Changes to a nanobody against a GIY-YIG nuclease family protein

The target is a GIY-YIG nuclease family protein from the Terrabacteria group, possibly a single domain of it: MKGRVRGMEELLEKVNKLPEEPGVYLFKDDAGQVLYVGKAVSLRHRVRSYFQGSQSPKVLALLEKARDLAYIVTANEVEALVLEANLIKQHRPRYNVVLKDDKTYPY

The starting nanobody, numbered sequentially along its chain rather than by an antibody scheme: EVQLQASGGGLVQAGGSLRLSCAASRSISGFMFMGWYRQAPGKQRELVASIFRNGFIIYPDSVKGRFAISRDNAENTVYLQMNSLKPEDTAVYYCNTLVSLDDDFWGQGTQVTVSS

Here is the predicted structure of the unmutated complex.
């Protein structure tokens, strides 16, 4: 895909510039649609972990779609928690639903 | 429906190498990604390598620099080259793809055993 952000490489460059502050992060697709909202104690460490650790197939699907990253620094984790909840209500991101189910083991 | 056939496991001494193969029953060029996971007894399944449709690759830190994933779209096959093997790499290795968020497919496992 020539001429556009090549997904993970350019996204990772943005991730490496994230502050080590608490806050909320938003993965977005190439149309600007919010795919996932998460919170962090350290934005840089949390978002980098998506590219460094063991990830489920559904998390890999999120990363395959992600083309941009936005974030909001907060004063602390409590503010990040409240802001995350509000942004999830506002955007109803598909992957917040998908990944919530990924943590459940079926019987 | 996608069928994945993993092969190439075996017994190897620490410091040795193995190459795993995962053959798909259809074209892999459109898959979102192909991944290798492993599961040791008593442990959770964990990612060891993935290759995305655009060619980007993720390795967890535990294998980075030692394992290499590659693919051959013409042969519908993904490979995992495992070098500098350690006893902690002992596990059943599974390959995986995701066709849609509700359709993930797993191969049969192939056993890798690394003796000290």
């Amino acid at each position: 895909m020539k001429g556009r952000v090549r997904g993970m490489e350019e996204l990772l460059e943005k991730v490496n510039k994230l502050p080590e502050e608490p806050g909320v992060y938003l993965f977005k697709d190439d149309a600007g649609q919010v795919l996932y909202v998460g919170k962090a104690v350290s934005l840089r460490h949390r978002v980098r972990s998506y590219f460094q650790g063991s990830q489920s197939p559904k998390v890999l699907a999120l990363l395959e779609k992600a083309r941009d990253l936005a974030y909001i620094v907060t004063a602390n984790e409590v503010e990040a928690l409240v802001l995350e909840a509000n942004l999830i209500k506002q955007h109803r991101p598909r992957y917040n639903v998908v990944l919530k189910d990924d943590k459940t083991y079926p019987y | 429906e996608v069928q994945l056939q993993a092969s190439g496991g075996g017994l190897v001494q620490a410091g040795g190498s193995l190459r795993l193969s995962c053959a798909a029953s259809r074209s892999i060029s459109g898959f979102m990604f192909m991944g290798w996971y492993r599961q040791a007894p008593g442990k959770q399944r964990e990612l060891v390598a993935s290759i995305f449709r655009n060619g980007f690759i993720i390795y967890p830190d535990s294998v980075k620099g030692r394992f290499a994933i590659s693919r051959d779209n013409a042969e519908n096959t993904v490979y995992l080259q495992m070098n500098s093997l350690k006893p902690e790499d002992t596990a059943v290795y599974y390959c995986n793809t995701l066709v849609s968020l509700d359709d993930d497919f797993w191969g049969q496992g192939t056993q890798v055993t690394v003796s000290s």

All structures and binding outcomes here are predictions from modeled interfaces, not measurements.

Round 1 makes F52L in CDR2, which ranks higher than the starting design. The phenylalanine lay against the target's M8, L60, L63 and E64, while the leucine keeps only L63 and E64. Its neighbors pick up contacts, with binder S50 meeting target L60, R53 meeting target E64 and F56 meeting target F51. A smaller hydrophobic side chain may let the loop settle against this helical surface. F52L becomes the parent, the design on which the next change is made.

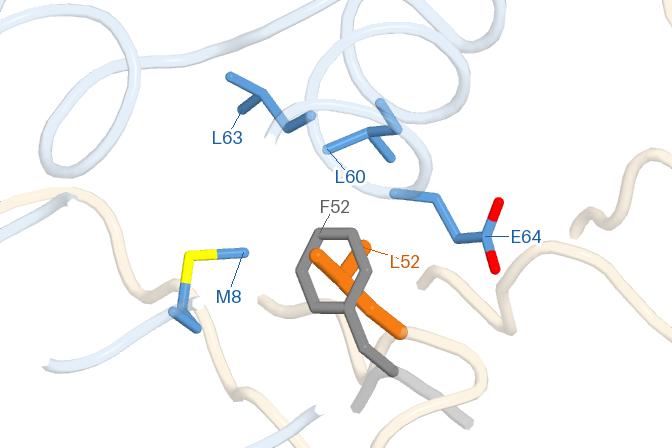
F52L beside target M8, L60, L63 and E64, with the old side chain gray, the new one orange and target residues blue. Dashes in these pictures mark polar contacts in a single prediction; the discussion ignores those that don't recur across predictions.

Round 2 tries N54S, also in CDR2, and the change is computed to be unfavorable. The asparagine only grazed the target's R4, V5, M8 and R67. Serine rests against R4 and forms a backbone hydrogen bond to target E64, as does binder R53. These apparent gains do not explain the result, and the parent stays.

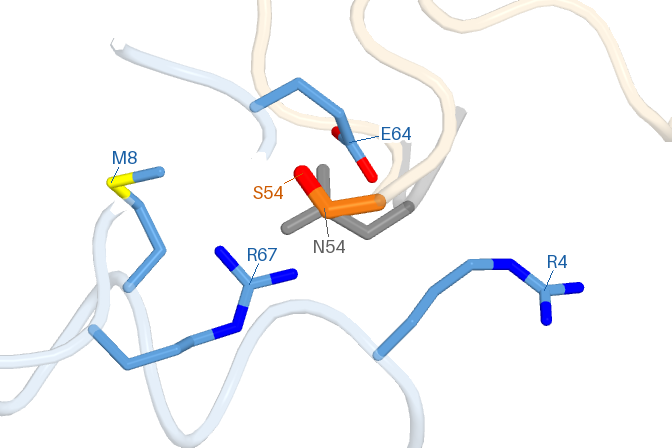
N54S with target R4, M8, E64 and R67.

In round 3, F33V/Y59W is expected to hurt badly. In CDR1, F33 covered the target's P57 and L60, but valine reaches only L60. Position 59 in CDR2 hardly meets the target as either tyrosine or tryptophan, though the backbone hydrogen bond from binder D61 to target Q52 disappears. Less cover on the hydrophobic patch is a plausible cost, but the two changes cannot be separated.

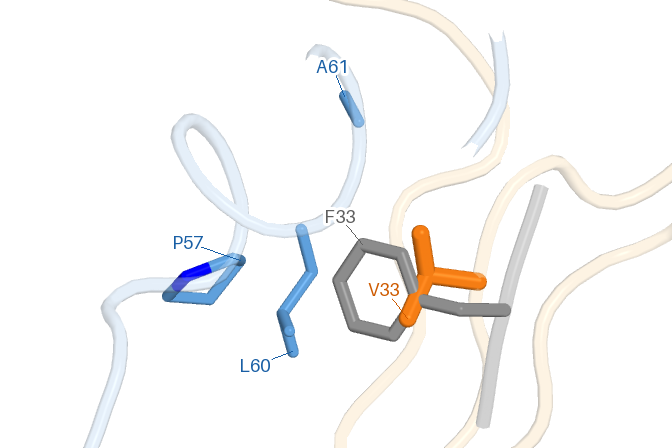
F33V with target P57, L60 and A61.

Round 4 combines M32L in CDR1 with D102V in CDR3 and ranks far lower than the parent. Methionine lay along the target's A61, E64 and K65, which leucine only brushes in this model. Binder position 102 has no stable contact before or after. The D61 bond to target Q52 is lost, along with the contact of binder N96 with target P57. The fit seems looser, and either change could be responsible.

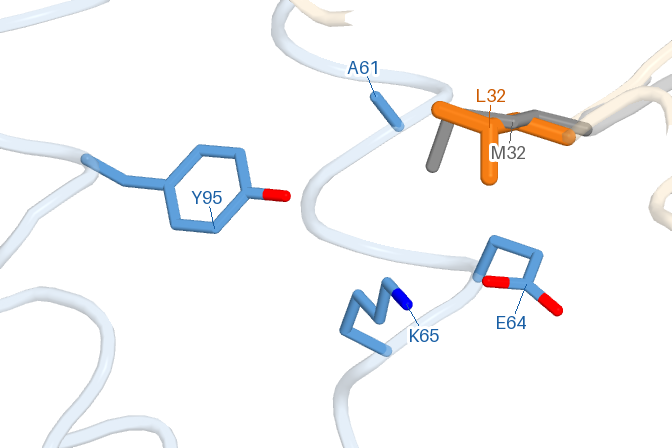
M32L with target A61, E64, K65 and Y95.

Round 5 brings N54R/I58L/S100E/D104E, a set predicted to be helpful. Where asparagine made only glancing contact, R54 stretches across the target's M8, E64 and R67 and hydrogen bonds to the backbone of L63, E64 and A66. Arginine suits such a site because it can donate to several carbonyls at the end of a helix, which may outweigh the like charge of R67 nearby.

Binder L58 adds target Q52 and Q55 to the F51 contact that isoleucine had. In CDR3, E104 reaches target P57 where aspartate made no lasting contact, while position 100 remains clear of the target. R54 shows the richest new contacts, but the gain belongs to the set, and all four changes enter the parent.

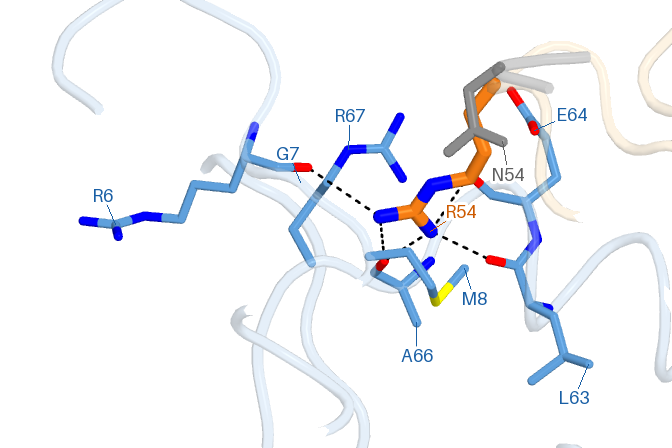
N54R with target R6, G7, M8, L63, E64, A66 and R67.

Round 6, G30S/F56Y/L58N/L98V, is predicted to be harmless, ranking about level with the parent. Binder position 30 stays off the target. Y56 keeps target M8 and swaps F51 for L12, and N58 trades leucine's packing for hydrogen bonds to target Q55 and the G53 backbone. In CDR3, V98 sits on target P57 and A61, where leucine lay against K58. Gains and losses may cancel, and none of these changes is kept.

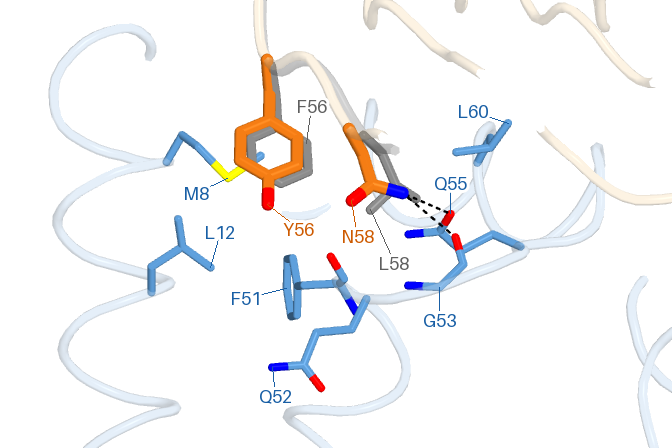
L58N and F56Y with target M8, L12, F51, Q52, G53, Q55 and L60.

For round 7, F33Y/R53S/R54S/L58I is computed to be strongly unfavorable. Y33 covers target P57 and L60 just as phenylalanine did. S53 still hydrogen bonds to target E64 but cannot form arginine's salt bridge, S54 gives up the bonds to the target backbone, and I58 makes only faint contacts. Losing both arginines is the likeliest cause, though neither is tested alone here.

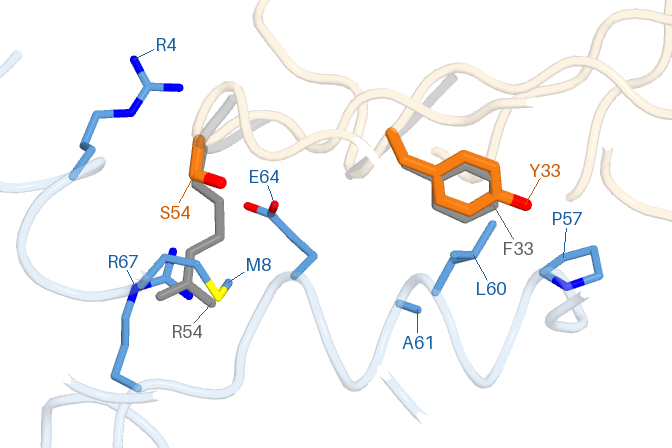
R54S and F33Y with target R4, M8, P57, L60, A61, E64 and R67.

F33V/F56Y, in round 8, ranks lower. Y56 meets the same target residues as phenylalanine, M8 and F51. V33 touches target L60 and A61 but lets go of P57, and the binder's framework W106 also loses P57. Both variants with valine at 33 uncover this proline and both fall behind, which suggests that the ring matters, although each carries a second change.

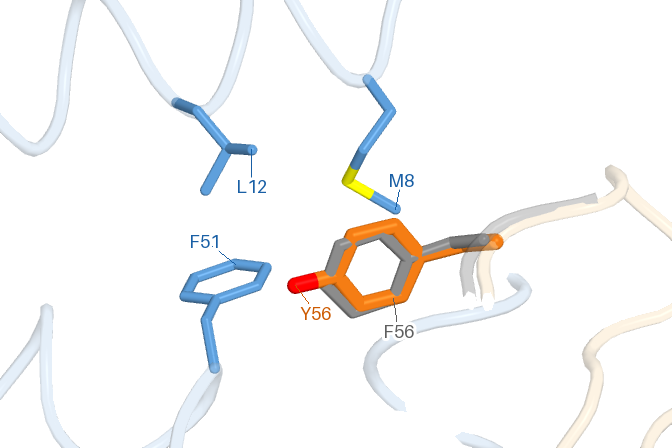
F56Y with target M8, L12 and F51.

Round 9 tests R54Y alone, and it is predicted to be very harmful. Tyrosine still lies against the target's M8, E64 and R67, and adds R4. Of arginine's hydrogen bonds, however, only the link to the L63 backbone survives, and binder R53 loses its backbone bond to target E64. Filling the space appears insufficient, since a hydroxyl cannot supply the spread of donors that a guanidinium group offers.

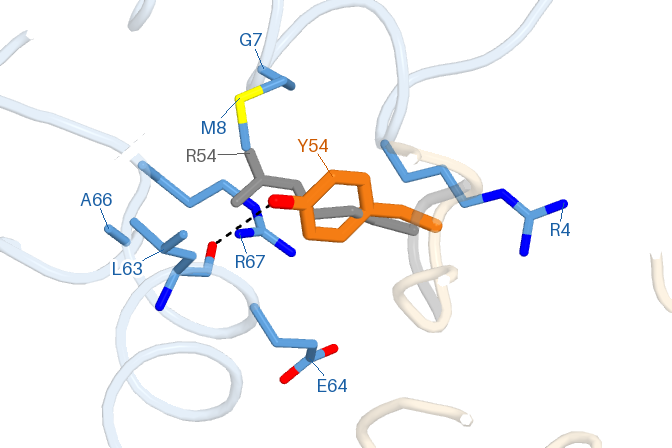
R54Y with target R4, G7, M8, L63, E64, A66 and R67.

Round 10 makes N96K at the base of CDR3, which ranks far lower. The asparagine sat lightly against target P57, and with lysine the complex cannot be placed reliably. There are no new contacts to read, but a long, charged side chain may fit poorly beside a proline that binder F33, Y37 and W106 already surround.

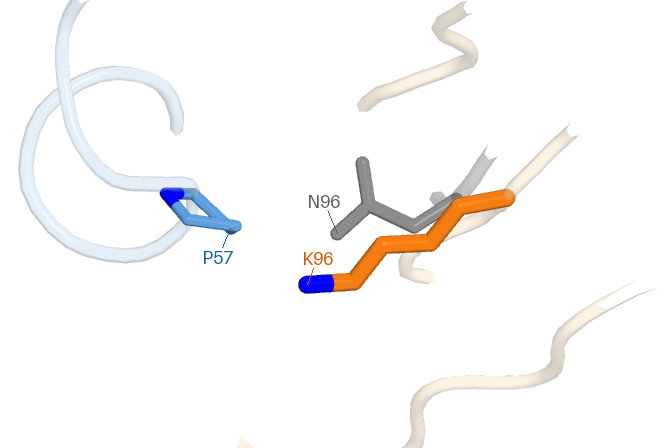
N96K with target P57.

Round 11 pairs M32L with L98V and is computed to be favorable. This time L32 holds methionine's contacts with the target's A61, E64 and K65. Binder V98 leaves target K58 for P57 and A61, a nonpolar spot that suits a compact side chain. Binder F33 regains target A61, and R54 adds a salt bridge to target E64. Both changes appeared earlier in sets that did not advance, so their value may depend on context, and round 4 cannot be blamed simply on leucine. The pair joins the parent.

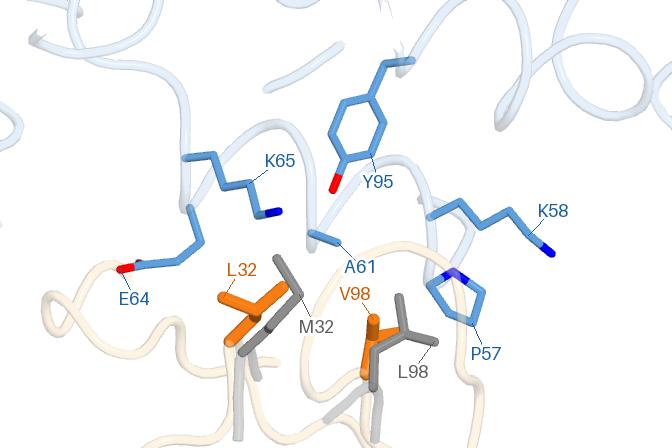
M32L and L98V with target P57, K58, A61, E64, K65 and Y95.

In round 12, L32Q/Y59R is predicted to do considerable harm. Q32 keeps target A61 and E64 but drops K65, and the parent's backbone hydrogen bond from binder E100 to K65 goes too. Y59 only skimmed target G53, and arginine finds no steady partner. A polar amide may suit the nonpolar stems of E64 and K65 less well than leucine, though R59 could share the blame.

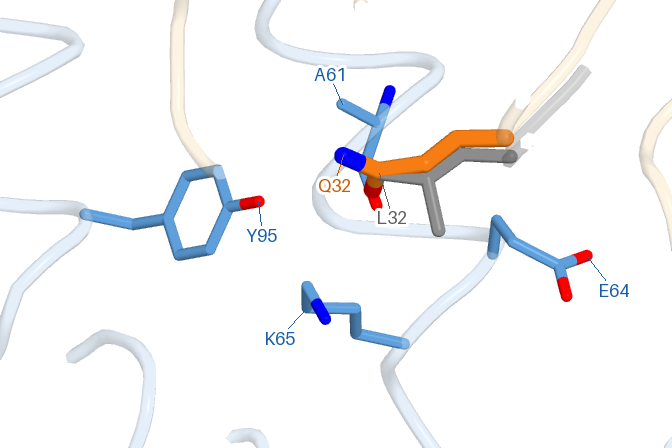
L32Q with target A61, E64, K65 and Y95.

Round 13 reverses a charge with R54D and ranks far below the parent. Aspartate scarcely reaches target M8 and E64, and arginine's hydrogen bonds and salt bridge vanish. Binder L52 and F56 also lose target L60 and F51, respectively. New salt bridges from binder D102 to target K65 and R94 do not compensate. An acid might seem to suit target R67, but the carbonyls and E64 appear to set the preference here.

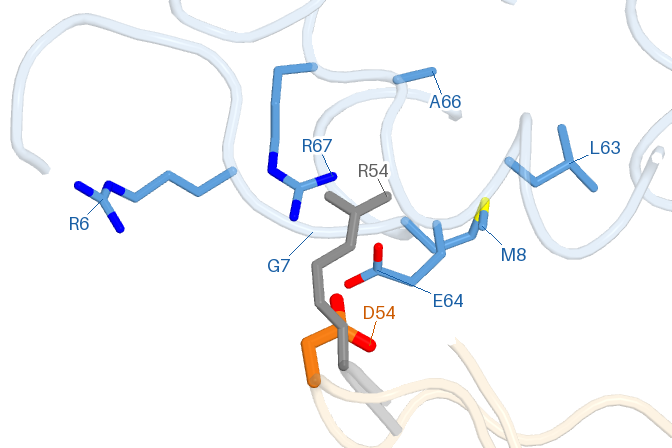
R54D with target R6, G7, M8, L63, E64, A66 and R67.

Round 14 applies R53S/V98D, which is expected to hurt severely. The model yields no trustworthy arrangement of the complex. In the parent, R53 pairs with target E64 and binder V98 covers target P57 and A61. Removing a salt bridge and putting a carboxylate on a nonpolar patch could each be costly.

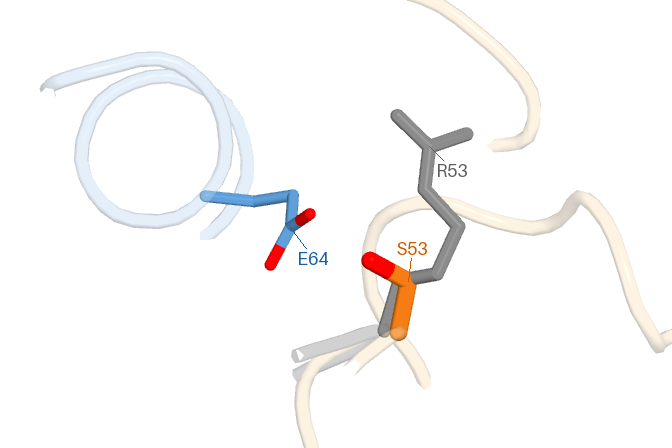
R53S laid onto the parent's pose, with target E64.

Round 15, F33G/G55L/F56S/V98D, is computed to be highly unfavorable, again without a dependable binding pose. It strips away the rings that covered target P57, L60 and A61 (binder F33) and target M8 and F51 (binder F56). It also repeats the aspartate at 98 and enlarges G55, which only grazed target V5. With so much hydrophobic contact removed together, no one change can be singled out.

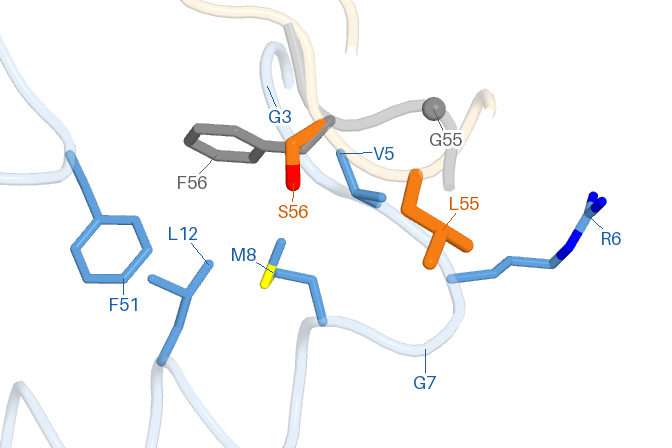
F56S and G55L laid onto the parent's pose, with target G3, V5, R6, G7, M8, L12 and F51.

L32A/R53K follows in round 16 and is expected to hurt. Alanine retains target A61 and E64 but falls short of K65. Lysine keeps the packing and backbone bond to E64, yet loses the salt bridge despite its positive charge. In CDR3, E100 releases target K65 and D102 releases target K58. Side-chain reach and shape may matter at both changed positions.

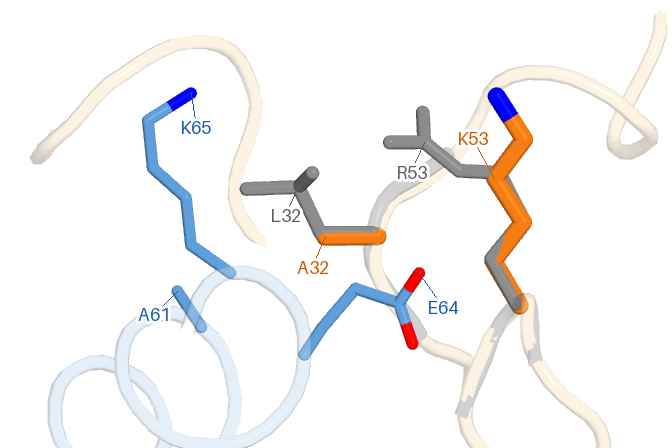
L32A and R53K with target A61, E64 and K65.

Round 17 makes G55F, a change predicted to be very harmful. Glycine just brushed target V5, and phenylalanine finds no stable contact, so contacts explain little. The CDR2 turn may need a backbone shape that glycine adopts most easily, which could help position binder R53, R54 and F56.

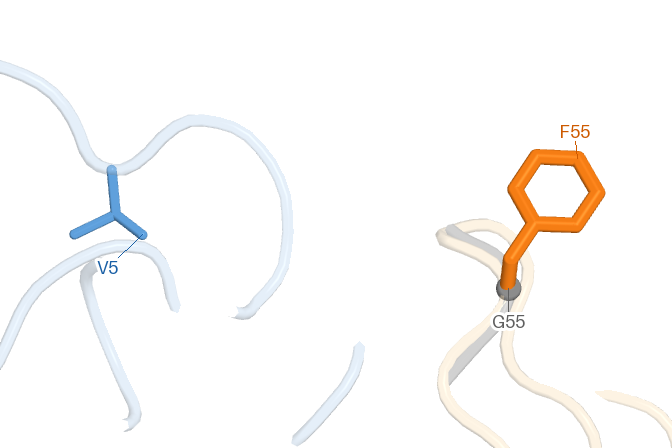
G55F with target V5.

The best design is the parent from round 11, carrying M32L/F52L/N54R/I58L/L98V/S100E/D104E. It ranks far higher than the start, and its interface is predicted with confidence: EVQLQASGGGLVQAGGSLRLSCAASRSISGFLFMGWYRQAPGKQRELVASILRRGFILYPDSVKGRFAISRDNAENTVYLQMNSLKPEDTAVYYCNTVVELDDEFWGQGTQVTVSS

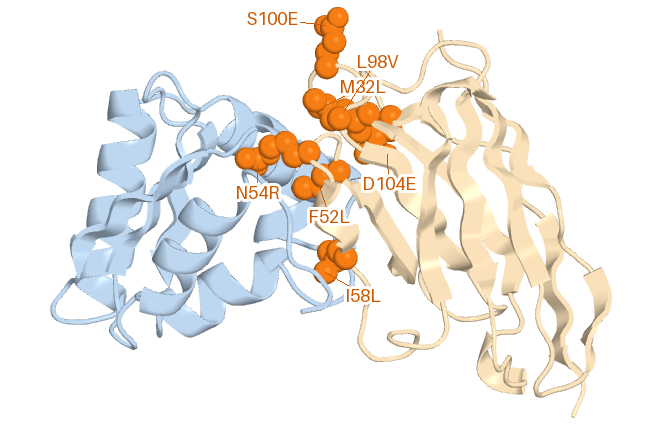
The final complex, with the target pale blue, the binder pale orange and side chains that differ from the start as orange spheres.

The predictions favor a binder that covers the target's P57, L60 and A61 with nonpolar side chains. Binder F33 and V98 do this, supported by framework Y37, L47 and W106. Leucine is preferred to phenylalanine at binder position 52, against target L60, L63 and E64. An aromatic ring at 56 covers target M8 and F51, and leucine at 32 reaches along the helix to target K65.

The clearest predicted preference is for arginine at binder position 54, bonding to target E64 and the backbone of L63, E64 and A66, with R53 forming another salt bridge to E64. In CDR3, L101 rests on the target's R94, Y95 and V98, and E104 pairs with target K58, though neither is tested alone.

The predictions argue against tyrosine, aspartate or serine at binder position 54, a bulky replacement for G55, and lysine at 96. With less certainty, because these changes came in combination, they also disfavor shrinking F33, replacing R53, a small or polar residue at 32, and an acid at 98.